# An antibody Fv against a HicB family protein

The target, a HicB family protein or one domain of it: MKSQKQFTAIYKKSGSWYLAWVEEIPGVNTQGRTLREAKENLREALSLILETNHLLTLSAFGKNKVVRESLSIAA

The starting Fv: VH: EVQLVESGGGLVKPGGSLKLSCTASGFLFKIYAMSWVRQTPEKRLEWVAFISLRGKNKYYPDTVKGRFTISRDNAENTLYLQMSSLKSEDTAIYYCARNNGRLLEYWGLGTTLTVSS VL: DIQMTQSPSSLSASLGGRVTITCKASQDIDNELAWYQHKPGKGPRLLIHYASILQPGIPSRFSGSGSGRDYSFSISNLEPEDVATYYCLQSYAGYSFGAGTKLELK

This is the structural model for those sequences.
């Protein structure tokens, strides 16, 4: 069974716009004119960040072995 | 280091067209919304276009709507502004800027458009 | 449209001094206000966002305050590199810039 990571999305209405970010990953913020638009943009940005970080790890360690393990933090 | 470099400015007659480019480096371009902002000869700053990270959402003020088109090529880390039906009022230095939410966080060096007879 | 009234349009001050620039919005903008420094040949530099939050790497001699419609920006201990034009920006509804304030040193 594949485990899923969970993230906390934060939305703030700012005048006629919604701001959106992931609480666990500060410094990346998206936006939308509707809440649906802001959610969609945040999901896309988060997916791209996670994919890019994974690919950078793979490319950085050419022939060298690494150890991978899951890390869980109690709430 | 975040770098944004605009190019493609020049002299154009009224009614003409021009396409601006902005090349991004030092950050993951494809996760950020981007904007174009211009500075008029009177030194006033005006926002002129916005594009979301994949280009699904594009917004313009009424002053340029229908004449300007923002676009991006995420594979080439490049933002574009296609301008048509140019007026003397469009004379300005044009900056690209990285959005962080609605914040205009980092700006390029600017490229100058002059619209005159 | 939200109009931003920025004052003064220009000012002159001595090294080591203090200056204050104000922006008044035509309506409440809920602290959605930023301050920029702009020097010729460069892009604007973000100094402060959300009325009072200093951007990383910006010296603490820059500060911002205000709420509602009335906002202020101050530079203390003026240095030669502070010669620039300063702009406020509201982002509550669309984007509206103040007209700018040109700072010169005596």
């Amino acid at each position: 069974m594949k485990s899923q990571k969970q993230f906390t999305a934060i939305y703030k209405k700012s005048g006629s716009w919604y701001l959106a970010w992931v609480e666990e990953i500060p410094g990346v913020n998206t936006q939308g004119r509707t809440l649906r638009e802001a959610k969609e943009n945040l999901r896309e940005a988060l997916s791209l960040i996670l994919e890019t970080n994974h690919l950078l790890t793979l490319s950085a360690f050419g022939k060298n072995k690494v150890v991978r393990e899951s890390l869980s933090i109690a709430a | 280091e975040v770098q944004l470099v605009e190019s493609g400015g020049g002299l154009v007659k009224p009614g003409g067209s021009l396409k601006l480019s902005c090349t991004a480096s030092g950050f993951l371009f494809k996760i950020y919304a981007m904007s174009w902002v211009r500075q008029t000869p009177e030194k006033r700053l005006e926002w002129v276009a916005f594009i979301s990270l994949r280009g699904k959402n594009k917004y313009y003020p009424d002053t340029v709507k229908g004449r300007f088109t923002i676009s991006r090529d995420n594979a080439e880390n490049t933002l574009y502004l296609q301008m048509s039906s140019l007026k003397s009022e469009d004379t300005a230095i044009y900056y690209c800027a990285r959005n962080n939410g609605r914040l205009l966080e980092y700006w390029g060096l600017g490229t100058t458009l002059t619209v005159s007879s | 449209d939200i109009q931003m009234t920025q004052s003064p349009s220009s000012l002159s001050a001595s090294l080591g001094g203090r200056v204050t620039i104000t922006c008044k919005a035509s309506q409440d903008i809920d602290n959605e206000l930023a301050w920029y420094q702009h020097k010729p040949g460069k892009g604007p530099r973000l100094l402060i966002h959300y009325a009072s939050i200093l951007q990383p790497g910006i010296p603490s001699r820059f500060s911002g305050s205000g709420s509602g419609r009335d906002y202020s920006f101050s530079i203390s201990n003026l240095e030669p590199e502070d010669v620039a034009t300063y702009y406020c920006l509201q982002s509550y509804a669309g984007y509206s810039f103040g007209a700018g304030t040109k700072l010169e040193l005596k």

Residues are numbered sequentially along each chain; those labelled heavy or light belong to the antibody. The heavy chain meets a helix of the target running from Glu37 to Thr52, along with strands bearing Trp17, Leu19, Asn29 and Gln31. The light chain lies near target Ser14 and Gly15.

All structures and binding outcomes here are computed predictions, not measurements. Each variant is built on and compared with the reference, the best design so far.

## The rim and the heavy loops

The first variant has serine in place of heavy Leu28, which touches target Thr52, and arginine in place of light Tyr92, which rests on target Gly15. Computed binding is essentially unchanged, and the reference stays. The pose shifts: the serine loses steady contact, while the arginine reaches target Leu19 and hydrogen-bonds through backbone to Ser14, but nears the like charge of Lys12. Gains and losses may cancel.

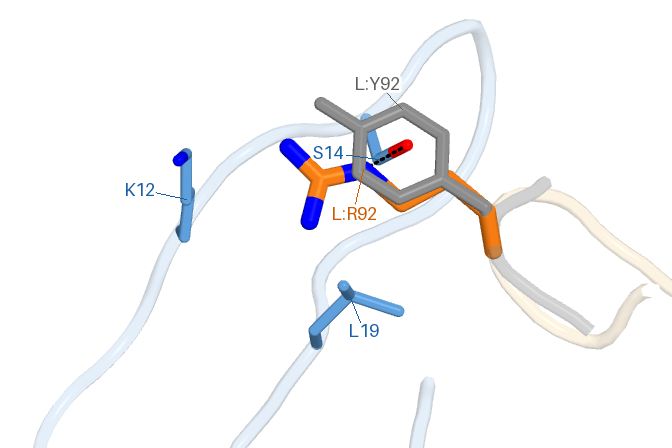
Arginine in place of light Tyr92 near target Lys12, Ser14 and Leu19, with the old binder overlaid on the new pose (old side chain gray, new orange, target blue). In every panel, a dashed line is a polar contact in that particular model; the description keeps to bonds found in a majority of the models.

Next, glutamine stands in place of heavy Tyr59, and threonine in place of heavy Gly101. The tyrosine lies against target Trp17 and Arg33 and hydrogen-bonds to Glu37; the glycine's backbone bonds to target Asn29 and Gln31. The result is a large predicted loss. No reliable pose emerges, and either mutation could be responsible.

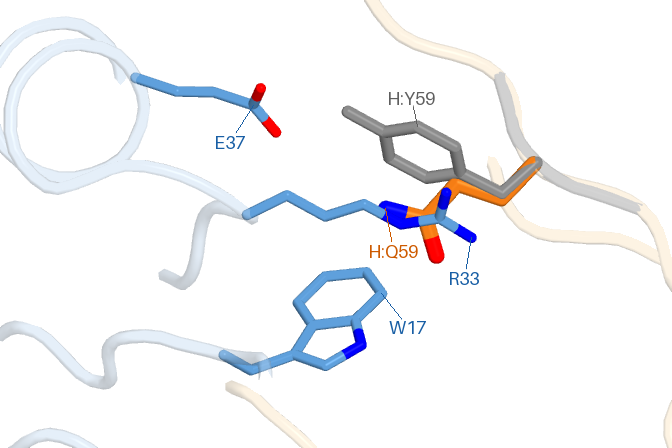
Glutamine in place of heavy Tyr59, overlaid on the earlier pose, with target Trp17, Arg33 and Glu37.

Another variant pairs alanine in place of heavy Gly101 with tyrosine in place of heavy Leu53, which nestles against target Asn41, Glu44 and Ala45. Computed binding goes down, and the pose is again uncertain. Tyrosine may be too bulky against the helix, though the alanine could contribute.

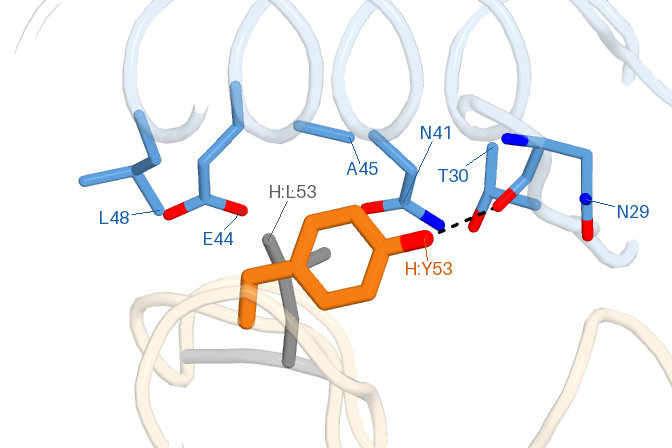
Tyrosine in place of heavy Leu53, with target Asn41, Glu44, Ala45 and Leu48.

## The strand face

Now phenylalanine goes in place of heavy Gly101, with its backbone bonds to the strand, and asparagine in place of light Ala93, which grazes target Ser16. This brings a predicted gain, and the variant becomes the reference. The ring covers target Leu19, Trp21 and Asn29, while backbone bonds to Asn29 and Gln31 persist. The asparagine still only grazes Ser16. Burial of a nonpolar patch, too distant for alanine or threonine to cover, is the likelier explanation, though neither mutation is tested alone.

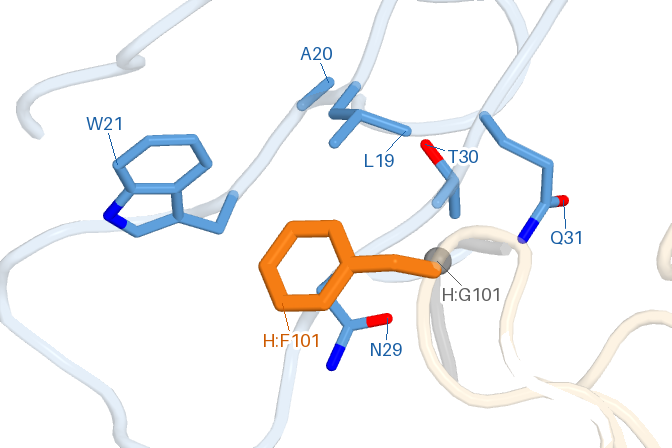
Phenylalanine in place of heavy Gly101, with target Leu19, Trp21, Asn29 and Gln31.

The following variant has tyrosine in place of that heavy Phe101 and tyrosine in place of heavy Arg54, which leans on target Glu44. The pair is expected to hurt badly and is dropped. No dependable pose is found. The added hydroxyl may suit the nonpolar patch poorly, or a ring may not fit at heavy 54.

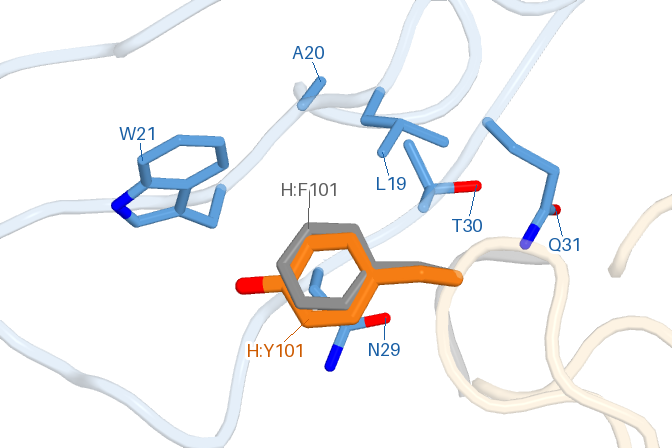
Tyrosine in place of heavy Phe101, with target Leu19, Trp21, Asn29 and Gln31.

## The helix face and Arg33

In the reference, heavy Leu28 touches target Ile49 and Thr52, and heavy Ile31 touches target Ala45 and Leu48. With methionine in place of Leu28 and asparagine in place of Ile31, computed binding falls sharply. The placement becomes uncertain. Methionine stays hydrophobic, so suspicion falls more on the polar asparagine facing a greasy stretch of helix.

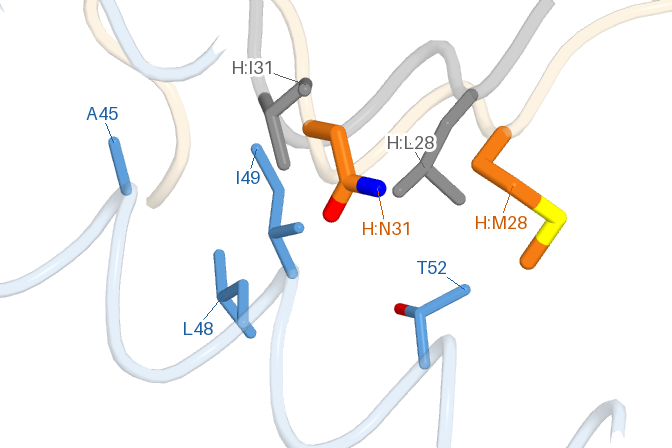
Methionine in place of heavy Leu28 and asparagine in place of heavy Ile31, with target Ala45, Leu48, Ile49 and Thr52.

Consider next glycine in place of heavy Lys30, which lies along target Leu48, and phenylalanine in place of heavy Tyr59, which meets target Arg33 and bonds to Glu37. A large predicted loss follows, without a trustworthy pose. Phenylalanine lacks the hydroxyl for that bond, and glycine has no side chain to cover Leu48; either could matter.

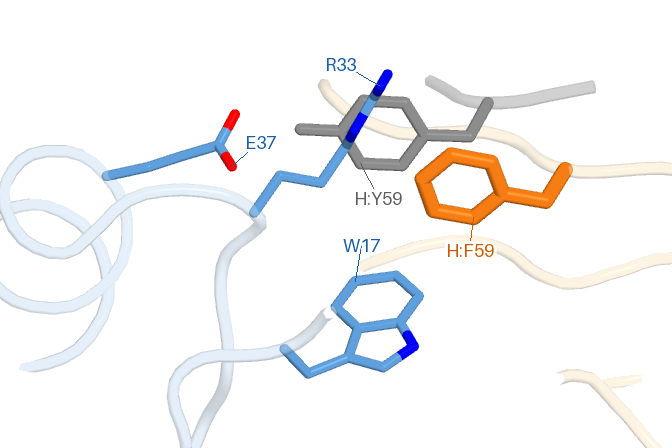
Phenylalanine in place of heavy Tyr59, with target Trp17, Arg33 and Glu37.

Heavy Asn99 only brushes target Gln31, and light Gly94 only brushes target Ser16. With histidine in place of the former and aspartate in place of the latter, computed binding goes up, and both are carried forward. The histidine remains marginal, but the aspartate forms a salt bridge with target Arg33. That charge pairing plausibly drives the gain, despite a lost hydrogen bond from heavy Asn57 to target Glu37.

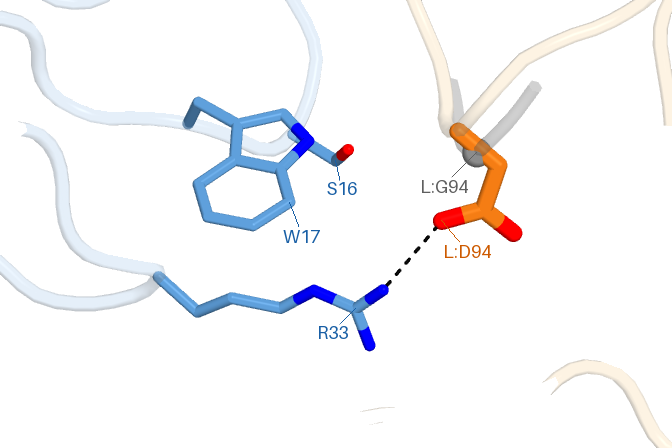
Aspartate in place of light Gly94, with target Ser16, Trp17 and Arg33.

Back at the helix, glutamine goes in place of heavy Lys30 and arginine in place of heavy Ile31, both neighbors of target Leu48. The predicted loss is large. Glutamine keeps its contact, but arginine leaves target Ala45 and Leu48 for Ile49 and the backbone of Gly27. Heavy Leu53 also loses target Asn41 and Glu44. Like the asparagine result, this suggests that heavy 31 needs a compact hydrophobic side chain.

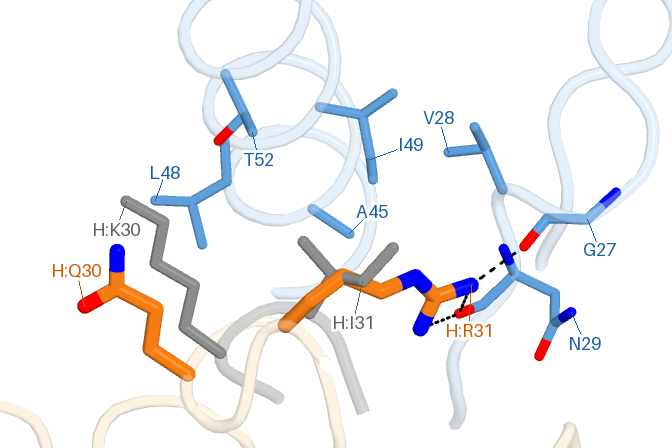
Glutamine in place of heavy Lys30 and arginine in place of heavy Ile31, with target Gly27, Ala45, Leu48 and Ile49.

The next variant has alanine in place of heavy Tyr59, which now touches target Trp17, Arg33 and Glu37, and glutamate in place of light Asp94, the partner of Arg33. Computed binding drops steeply. Glutamate preserves the salt bridge, whereas alanine scarcely reaches Arg33 and gives up the other contacts, including the bond to Glu37. The missing tyrosine is the probable cause.

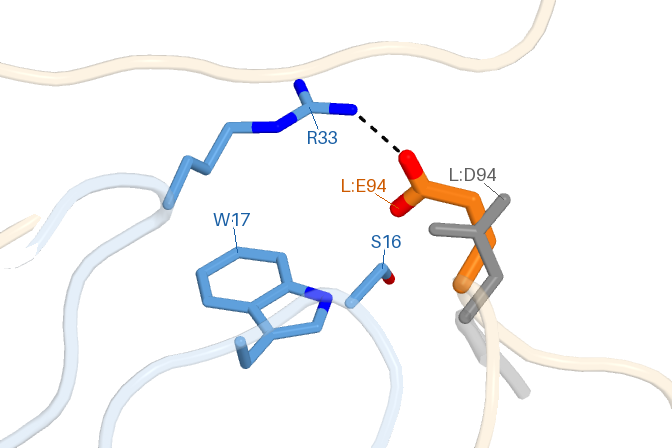
Glutamate in place of light Asp94, with target Ser16, Trp17 and Arg33.

## Around Ser14, Trp17 and Glu44

One variant combines asparagine in place of heavy Arg102, asparagine in place of light Glu32, and aspartate in place of light Tyr50. The arginine rests on target Trp17 and Leu19, the glutamate hydrogen-bonds to target Ser14, and the tyrosine by now has no steady contact. Together they are expected to help, giving a new reference. Contacts at these positions stay the same, so they do not explain the gain. Nearby, light Tyr92 gains a backbone bond to target Ser16 and light Tyr95 meets Trp17, while heavy Tyr59 leaves Trp17 and light Asn93 loses a bond to Ser16. Shorter side chains may let the light chain settle closer.

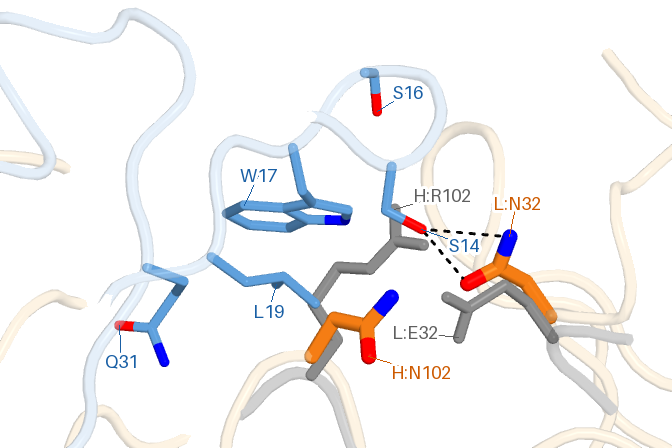
Asparagine in place of both heavy Arg102 and light Glu32, with target Ser14, Trp17 and Leu19.

Aspartate in place of heavy Glu105, which has no lasting target contact, comes with asparagine in place of light Ser91, which skims target Trp17. Predicted binding holds level, and neither is kept. The new residues engage the target no more than the old, which probably explains the indifference.

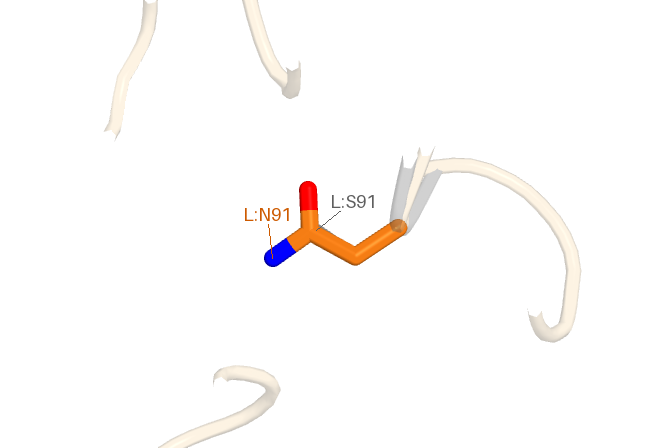
Asparagine in place of light Ser91, with no target residue close enough to draw.

Serine then goes in place of heavy Arg54, which leans on target Glu44, and aspartate in place of heavy Asn100, which hydrogen-bonds to target Asn29. There is no clear predicted gain or loss, so the reference stands. Aspartate keeps the bond, serine hardly reaches Glu44, and heavy Lys56 loses its salt bridge to target Glu40. These contacts with the helix's acidic side seem to contribute little.

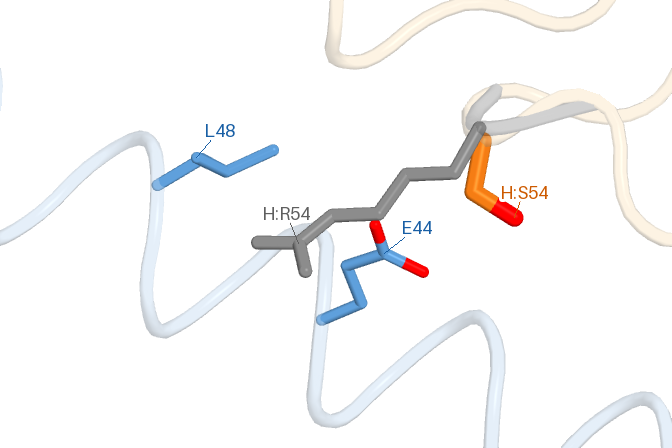
Serine in place of heavy Arg54, with target Glu44 and Leu48.

Heavy Phe50 sits against target Trp17 and Gln31, while light Tyr92 lies over target Ser14 and Gly15 and bonds through backbone to Ser16. Arginine in place of the phenylalanine, with leucine in place of the tyrosine, is expected to hurt greatly. No convincing pose results. Since light 92 accepted arginine in an earlier setting, the charge introduced at heavy 50 is the stronger suspect, though both mutations remove a ring.

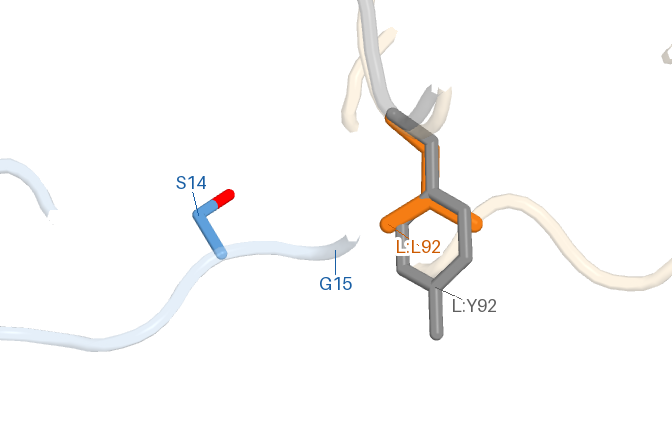
Leucine in place of light Tyr92, with target Ser14 and Gly15.

Serine in place of heavy Arg54, beside target Glu44, is also paired with isoleucine in place of heavy Leu103, which makes no steady contact. Computed binding stays about the same, and the reference is retained. Isoleucine adds no contact, and the Glu44 contact fades again along with the Glu40 salt bridge, supporting the view that both are dispensable.

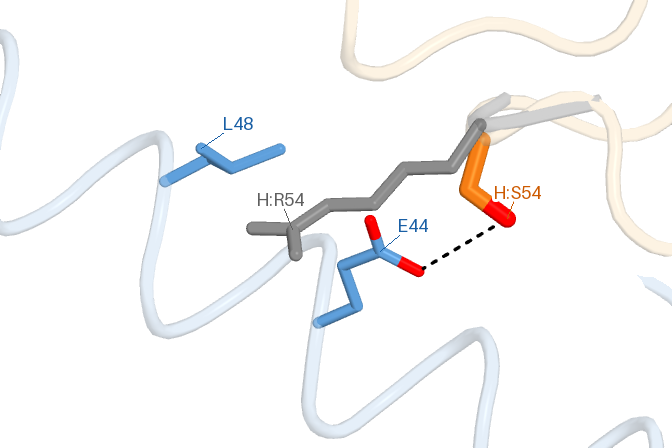
Serine in place of heavy Arg54, with target Glu44 and Leu48.

## The whole interface

The best design carries heavy His99, Phe101 and Asn102 with light Asn32, Asp50, Asn93 and Asp94. It shows a large predicted gain over the start, with moderate confidence in the modelled interface.

Its sequence: VH: EVQLVESGGGLVKPGGSLKLSCTASGFLFKIYAMSWVRQTPEKRLEWVAFISLRGKNKYYPDTVKGRFTISRDNAENTLYLQMSSLKSEDTAIYYCARHNFNLLEYWGLGTTLTVSS VL: DIQMTQSPSSLSASLGGRVTITCKASQDIDNNLAWYQHKPGKGPRLLIHDASILQPGIPSRFSGSGSGRDYSFSISNLEPEDVATYYCLQSYNDYSFGAGTKLELK

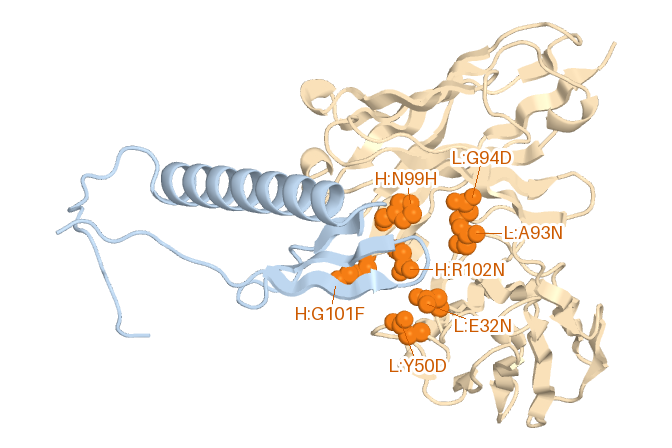
The final complex, with the target pale blue, the binder pale orange, and side chains that differ from the start as orange spheres.

Because the mutations come in groups, lessons about single positions are inferences. On the strands, the predictions favor phenylalanine at heavy 101, covering target Leu19 and Trp21 while keeping backbone bonds to Asn29 and Gln31, and an aromatic ring at heavy 50 against Trp17. Target Arg33 appears best served by an acid at light 94 beside tyrosine at heavy 59, which also bonds to Glu37. Along the helix, the predictions favor compact hydrophobic residues at heavy 31 and 53 around target Ala45. Short polar side chains at heavy 102 and light 32 also suit the modelled interface.

The predictions argue against polar or charged residues at heavy 31, replacing heavy Tyr59, and, less certainly, arginine at heavy 50 or tyrosine at heavy 53 or 101. Charge pairing with target Glu40 and Glu44 appears optional.